Mutations in a nanobody designed against Haliotis glycine N-acyltransferase-like protein

Target sequence: MFLIPLRPIPEGFKMTGLKPEQAAVVNSLWKYNDDKHSEIYIQDIIGKLPSCCLYDADGAMVGFALNYHYGAVGMLHVLAEHRGKGYAKVIMSHLASLCLQQCDEVFVLPDEENVASIKLHEDIGFKQVPDSKRVALVVE

Starting nanobody, numbered sequentially along the chain: EVQLVESGGGLVQTGDSLRLSCAASGSTLGNYLVAWFRQAPGKQRELVARVEGEDSRGYADFAKVRFTISRDTAKQTVYLQMSSLRPEDTAVYYCAVVTSPGAYWGQGTQVTVSS

Computed backbone of the complex, before any changes:
Amino acid sequence: MFLIPLRPIPEGFKMTGLKPEQAAVVNSLWKYNDDKHSEIYIQDIIGKLPSCCLYDADGAMVGFALNYHYGAVGMLHVLAEHRGKGYAKVIMSHLASLCLQQCDEVFVLPDEENVASIKLHEDIGFKQVPDSKRVALVVE
Amino acid sequence: EVQLVESGGGLVQTGDSLRLSCAASGSTLGNYLVAWFRQAPGKQRELVARVEGEDSRGYADFAKVRFTISRDTAKQTVYLQMSSLRPEDTAVYYCAVVTSPGAYWGQGTQVTVSS
Repeated sequence: MFLIPLRPIPEGFKMTGLKPEQAAVVNSLWKYNDDKHSEIYIQDIIGKLPSCCLYDADGAMVGFALNYHYGAVGMLHVLAEHRGKGYAKVIMSHLASLCLQQCDEVFVLPDEENVASIKLHEDIGFKQVPDSKRVALVVE
Repeated sequence: EVQLVESGGGLVQTGDSLRLSCAASGSTLGNYLVAWFRQAPGKQRELVARVEGEDSRGYADFAKVRFTISRDTAKQTVYLQMSSLRPEDTAVYYCAVVTSPGAYWGQGTQVTVSS
């Protein structure tokens, strides 16, 4: 069994699942929200599927990611003042590890032009799927 | 427990300005993410604006030009300055704060813009 190398949670920070009352804010930060149904969808998947939300020592949100109903992880978001500090890798490595406790594989579907996201996921152990019509990365 | 109190709503005319306020009862807002949402009758709740940390701000497209969110650290209050109000801005406006236990929402303040 291969385990994703977890990136350590910074001293004083905390990682928990998202809570349903956070769904409206999560939805507002999602690039592809449609406002009619996406908040309800997000609330539902928060209640049923793994998610990770990182908080700083004062309890302020740093960033989050969640699991879609079709098995991909995504909606990875780091709040603007926290970017560039490696927190996306902390969040995603922990979410992927949590998902692998319940599934044989975990995948992401980043936009192909998003080189930073592709590189980030490769750095924590995801591998690109060869010969796919769209960019997909998988970890087992 | 954090209780949020919105204020500043009311009945105004097209073209008027209003400033909404959001403050926490029995606590501070710190540098938490604070957001204004609105909900018009028969519509789903939508983001208006948010402030993150000390100075990072985000706006819905309809709000980018006409509305400004700000945080007053001394008063521990978040404001939504609304200018050039239109009838379609009529809604209940809610503030929310996001912390590690979850999110806290106010009861809302009504804004009504007449033609």

All structures, and every gain, loss or lack of change in binding described here, are computed estimates rather than measurements.

Round 1. The mutation D55S replaces an aspartate in the nanobody's CDR2 that has no stable contact with the target. Predicted affinity is higher than for the starting design, and this variant becomes the current lead. Ser55 hydrogen-bonds to the target's Glu81 through both backbone and side chain, and the backbone of neighboring Glu54 also bonds to Glu81, although the nanobody's Thr99 loses its backbone bond to the target's Gln22. Exchanging a negative charge for a small hydroxyl group probably lets the loop approach the acidic Glu81.

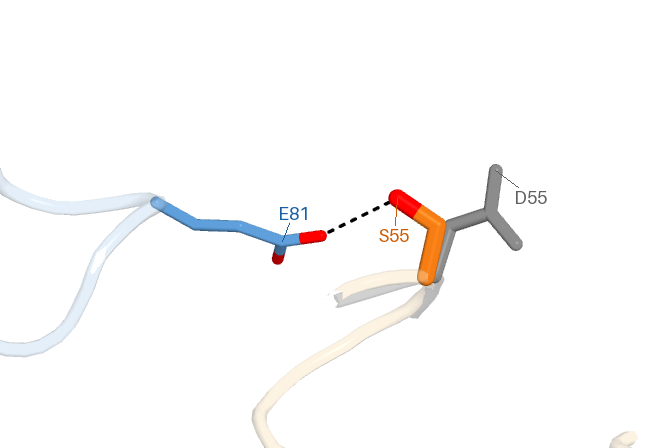
D55S beside target Glu81, with the old side chain in gray, the new one in orange and target residues in blue. Only one of the repeated predictions is pictured each time, with dashes for its possible hydrogen bonds; the text goes by what most predictions agree on, which may be fewer bonds.

Round 2. Y32R in CDR1 is combined with G102L and A103G in CDR3. In the current lead, Tyr32 hydrogen-bonds to the backbone of the target's Asp58 and rests on its Gly59 and Ala60. The backbone of Gly102 bonds to the target's Gln22, and Ala103 lies against the target's Glu21 and Gln22. Together the mutations are predicted to diminish binding sharply. No reliable binding pose emerges. Losing an aromatic ring, crowding a glycine position or loosening the loop could each contribute, but their effects cannot be separated.

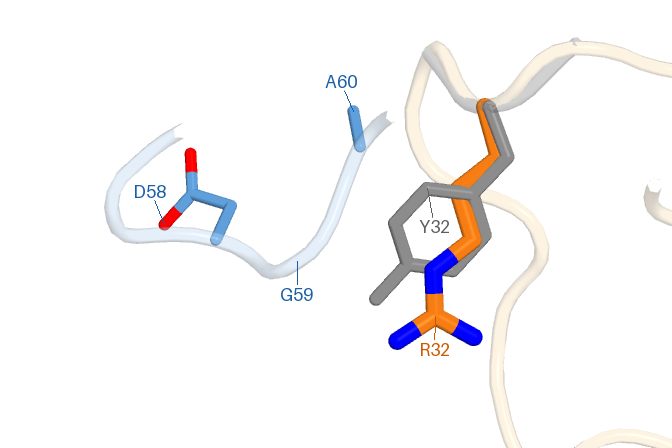
Y32R overlaid on the earlier design's pose, with target Asp58, Gly59 and Ala60.

Round 3. S100A removes the hydroxyl from a CDR3 serine that sits against the target's Tyr55 and Gly59 and forms a backbone-to-backbone hydrogen bond with Gly59. Predicted affinity is lower, so the current lead stands. Ala100 preserves all of those contacts. Elsewhere, the nanobody's Glu52 gains a hydrogen bond to the backbone of target Ala80, while its Trp105 loses one to the backbone of target Glu21. The contacts at position 100 do not explain the decline.

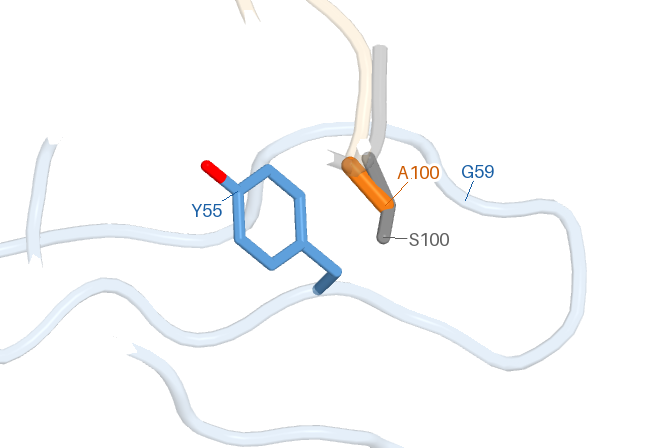
S100A with target Tyr55 and Gly59.

Round 4. R50S shortens a CDR2 arginine that hydrogen-bonds to the backbone of the target's Ser28 and lies along its Leu29. The result is a much lower predicted affinity, and the mutation is dropped. The variant cannot be placed on the target with confidence. Serine is probably too short either to reach the helix backbone or to cover the leucine, tasks that arginine performs with its polar tip and long aliphatic stem.

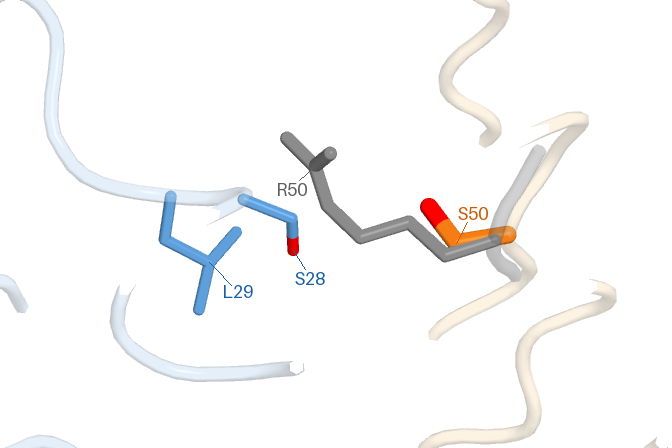
R50S with target Ser28 and Leu29.

Round 5. R50H places histidine at the same site, again replacing the arginine that contacts target Ser28 and Leu29. This mutation is predicted to diminish binding and is not retained. His50 still touches Leu29 but makes no bond to Ser28, and the nanobody's Trp105 loses its bond to target Glu21. New contacts from the nanobody's Glu52 to target Ala80, and from its Val98 and Thr99 to target Gln22, evidently do not compensate. The milder loss than with serine suggests that covering Leu29 provides part of arginine's value and reaching Ser28 provides more.

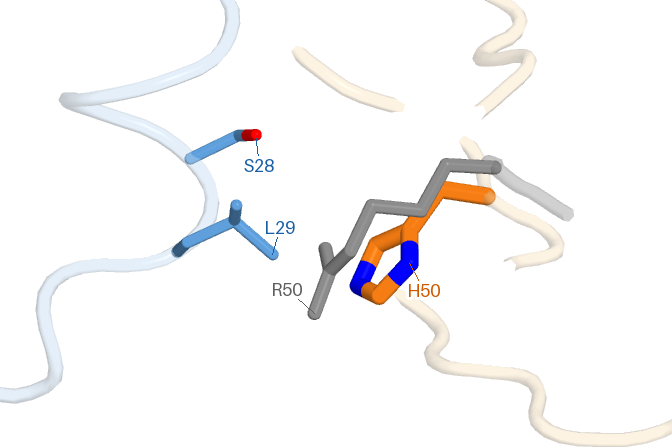
R50H with target Ser28 and Leu29.

Round 6. A103V enlarges the CDR3 alanine that fits against the target's Glu21 and Gln22. Predicted affinity is far lower, leaving the current lead unchanged. No dependable model of the complex results. The likely cause is limited space, since valine branches close to the backbone and could push the loop away from the target helix.

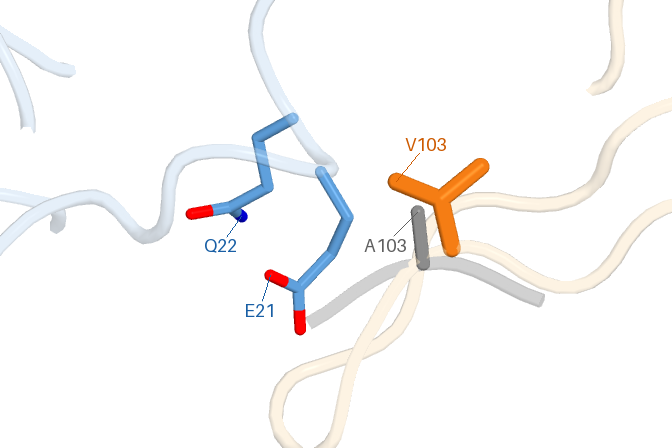
A103V with target Glu21 and Gln22.

Round 7. In CDR1, L33Y substitutes tyrosine for a leucine nestled against the target's Val25 and Leu79. The mutation is predicted to diminish binding severely and is discarded. The binding pose becomes uncertain. This small hydrophobic patch appears to suit a flexible aliphatic side chain, and it may have no room for a rigid ring with a polar tip.

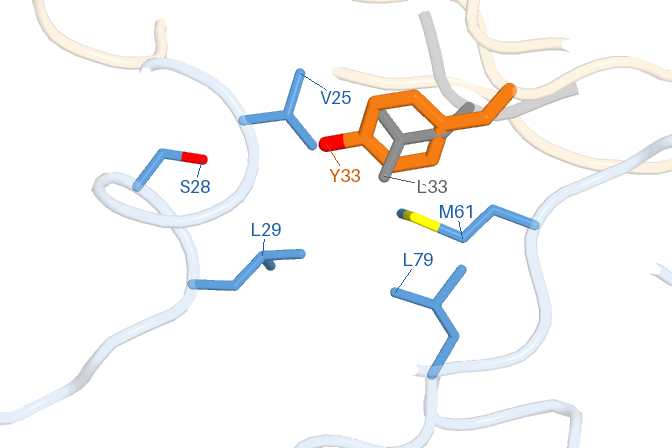
L33Y with target Val25, Ser28, Leu29, Met61 and Leu79.

Round 8. T99K changes a CDR3 threonine that only grazes the target's Gln22, Tyr55 and Gly59. It is predicted to boost binding substantially, and the variant carrying D55S and T99K becomes the current lead. Lys99 itself has only marginal contact with the target's Tyr55, Asp58 and Gly59, but the backbone of the nanobody's Pro101 gains a hydrogen bond to target Tyr55. The benefit may be indirect, through a better seated loop. Attraction between the lysine and the acidic Asp58 could also help, although no salt bridge appears.

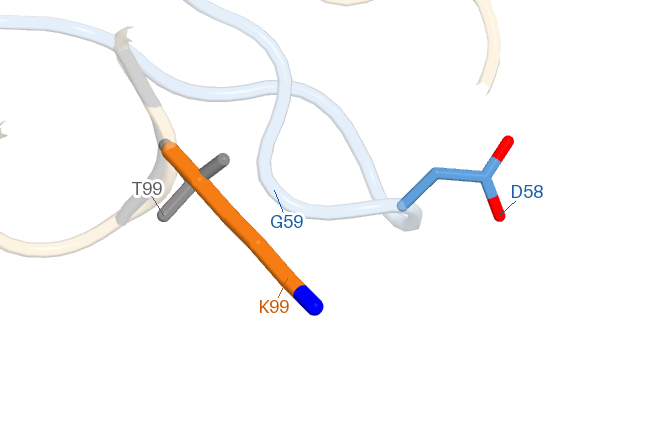
T99K with target Asp58 and Gly59.

Round 9. L33N exchanges the CDR1 leucine that contacts target Val25 and Leu79 for a polar residue of similar size. Predicted affinity is much lower, and the current lead is kept. The modelling finds no convincing pose. An amide probably pays a cost for leaving water to lie against nonpolar side chains. Taken with the tyrosine result, this suggests that position 33 needs both hydrophobic character and a suitable shape.

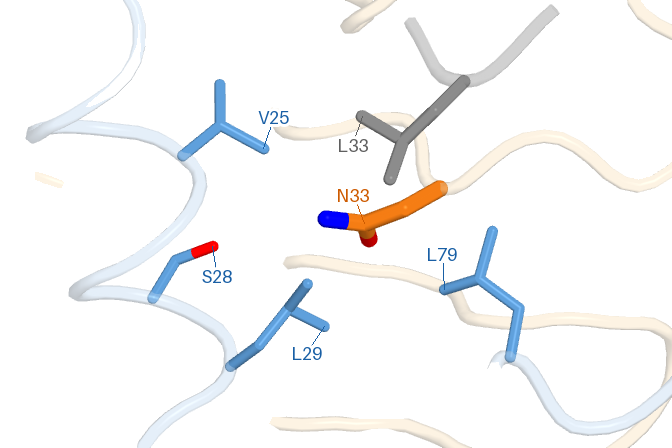
L33N with target Val25, Ser28, Leu29 and Leu79.

Round 10. S100N alters the CDR3 serine that rests on target Tyr55 and Gly59 and pairs its backbone with Gly59. Predicted affinity is essentially unchanged, so the mutation is not carried forward. Asn100 makes the same contacts, and the side-chain bond from the nanobody's Ser55 to target Glu81, absent in the current lead, reappears. The hydrogen bond at position 100 uses only main-chain atoms, which may be why a somewhat larger side chain is tolerated.

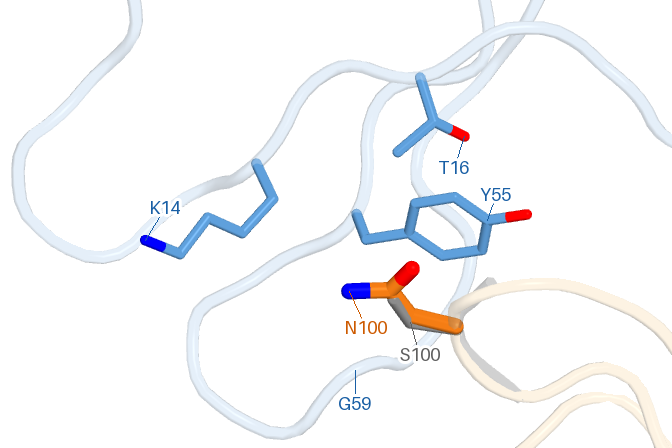
S100N with target Lys14, Thr16, Tyr55 and Gly59.

Round 11. E54R in CDR2 is tested with V98I and S100A in CDR3. The backbone of Glu54 bonds to the target's Glu81, Val98 contacts the target's Val25 and Met61, and Ser100 lies against its Tyr55 and Gly59. The combination leaves predicted affinity about the same, and none of it is adopted here. Arg54 and Ala100 keep their predecessors' contacts, while Ile98 additionally reaches target Gln22. The bond from position 54 survives charge reversal, as is reasonable for a backbone interaction. Each mutation may be neutral in this setting, or their effects may cancel.

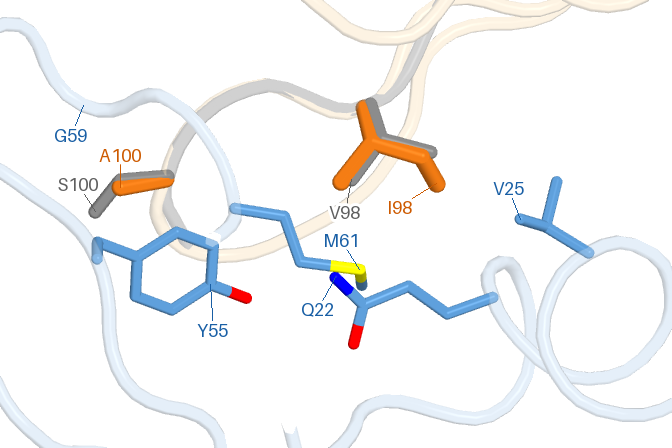
V98I and S100A with target Gln22, Val25, Tyr55, Gly59 and Met61.

Round 12. Y32G removes the CDR1 side chain that covers target Gly59 and Ala60 and hydrogen-bonds to the backbone of target Asp58. A large loss of binding is predicted, and Tyr32 stays. Gly32 merely brushes Ala60, and new contacts from the nanobody's Glu52 to target Leu79 and Ala80 do not make up the difference. The tyrosine probably matters because its flat ring fits over a loop of small residues while its hydroxyl reaches the exposed backbone.

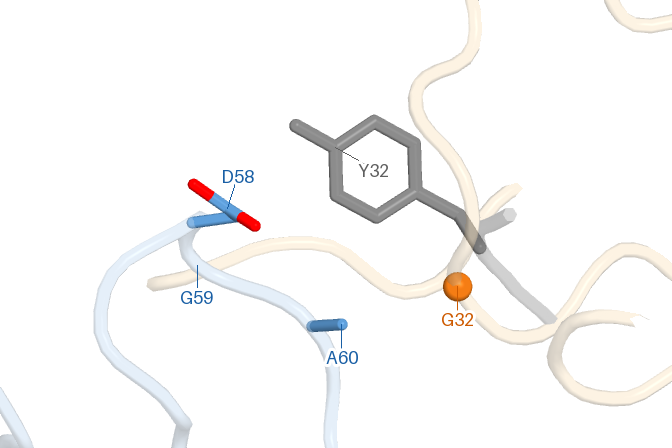
Y32G with target Asp58, Gly59 and Ala60.

Round 13. A103N introduces an amide in place of the CDR3 alanine beside target Glu21 and Gln22. Predicted affinity is lower, and the mutation is set aside. Asn103 hydrogen-bonds to Gln22 and touches both Gln22 and Val25 of the target. However, the nanobody's Pro101 and Gly102 lose their backbone bonds to target Tyr55 and Gln22, and its Leu33 shifts from target Val25 to Leu29. As with valine, extra bulk seems to displace the loop, so the new bond comes at the expense of established ones.

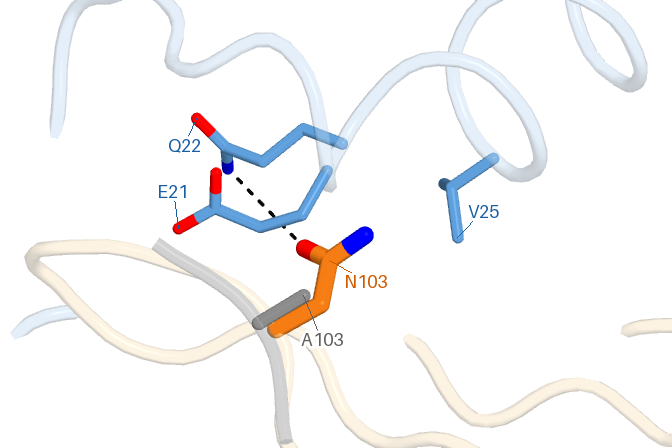
A103N with target Glu21, Gln22 and Val25.

Round 14. P101H replaces the CDR3 proline whose backbone hydrogen-bonds to the target's Tyr55. The change is predicted to diminish binding strongly and is not kept. His101 lacks that bond and only skims the target's Lys19 and Glu21. The nanobody's Ser100 also stops packing against target Gly59, and its Gly102 loses the bond to target Gln22. Proline's constrained ring probably holds the loop in a shape that presents several neighboring residues to the target.

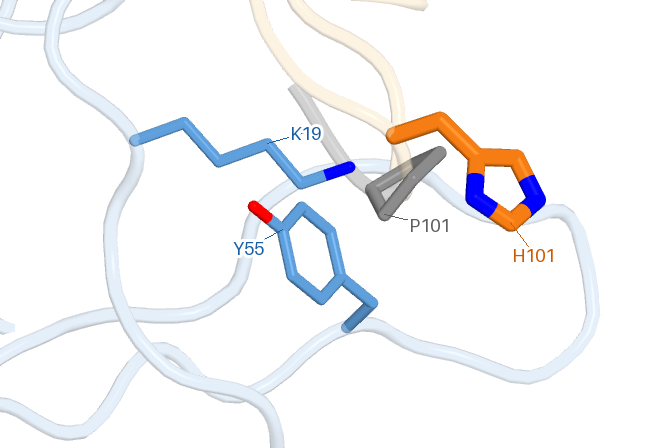
P101H with target Lys19 and Tyr55.

Round 15. S56T and G58K in CDR2 are combined with S100A in CDR3. Ser56 makes only light contact with the target's Ala80 and Glu81, Gly58 has no lasting contact, and Ser100 rests on the target's Tyr55 and Gly59. The set is predicted to boost binding and becomes the current lead. Thr56 hydrogen-bonds to Glu81 through backbone and side chain, Lys58 still has no stable partner, and Ala100 retains the serine's contacts. The nanobody's Tyr32 now also packs against target Asp58. The added bonds to Glu81 are a plausible source of the gain, particularly as S100A alone was unfavorable in an earlier lead, but no variant isolates the contribution of either CDR2 mutation.

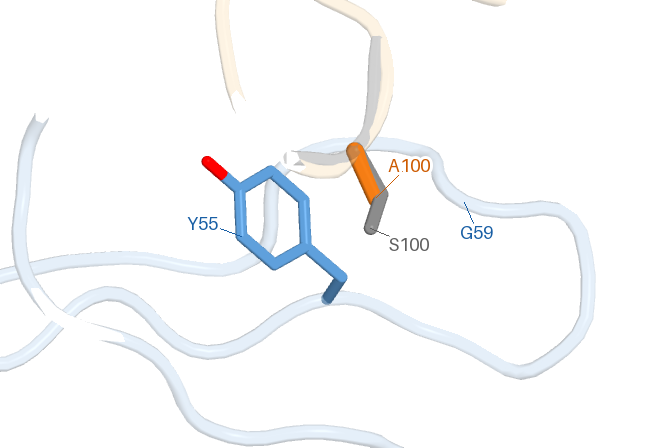
S100A with target Tyr55 and Gly59.

The best design overall carries D55S, S56T, G58K, T99K and S100A. Its predicted affinity is much higher than that of the starting nanobody, and its interface is modelled with confidence.

Final sequence: EVQLVESGGGLVQTGDSLRLSCAASGSTLGNYLVAWFRQAPGKQRELVARVEGESTRKYADFAKVRFTISRDTAKQTVYLQMSSLRPEDTAVYYCAVVKAPGAYWGQGTQVTVSS

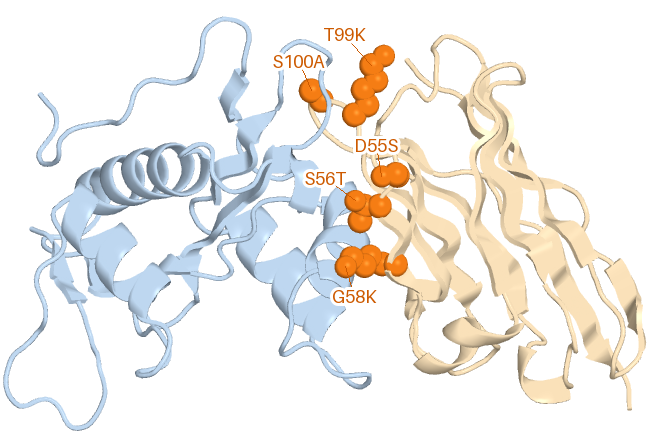
The final complex, with the target in pale blue, the nanobody in pale orange and the side chains that differ from the start as orange spheres.

Against this target, the predictions favor keeping three side chains: aromatic Tyr32 over the target's Asp58–Ala60 loop, aliphatic Leu33 against its Val25 and Leu79, and long, hydrogen-bonding Arg50 at its Ser28 and Leu29. In CDR3 they favor a hydrophobic residue at 98 against target Val25 and Met61, lysine at 99, and a compact Pro101–Gly102–Ala103 segment whose backbone bonds to target Tyr55 and Gln22. Position 100 keeps its backbone bond to target Gly59 as serine, asparagine or alanine, with no evidence that alanine itself helps. In CDR2, small hydroxyl-bearing residues at 55 and 56 suit the target's Glu81.

The nanobody framework also contributes, although it is not varied here. Phe37, Leu47 and Trp105 cover the target helix around Ala24, Val25 and Ser28, Gln44 contacts target Lys36, and Arg45 forms a salt bridge with target Glu39. The predictions disfavor an aspartate at nanobody position 55, removal of the ring at 32, a polar or bulky aromatic residue at 33, a shorter side chain at 50, loss of the proline at 101 and added bulk at 103.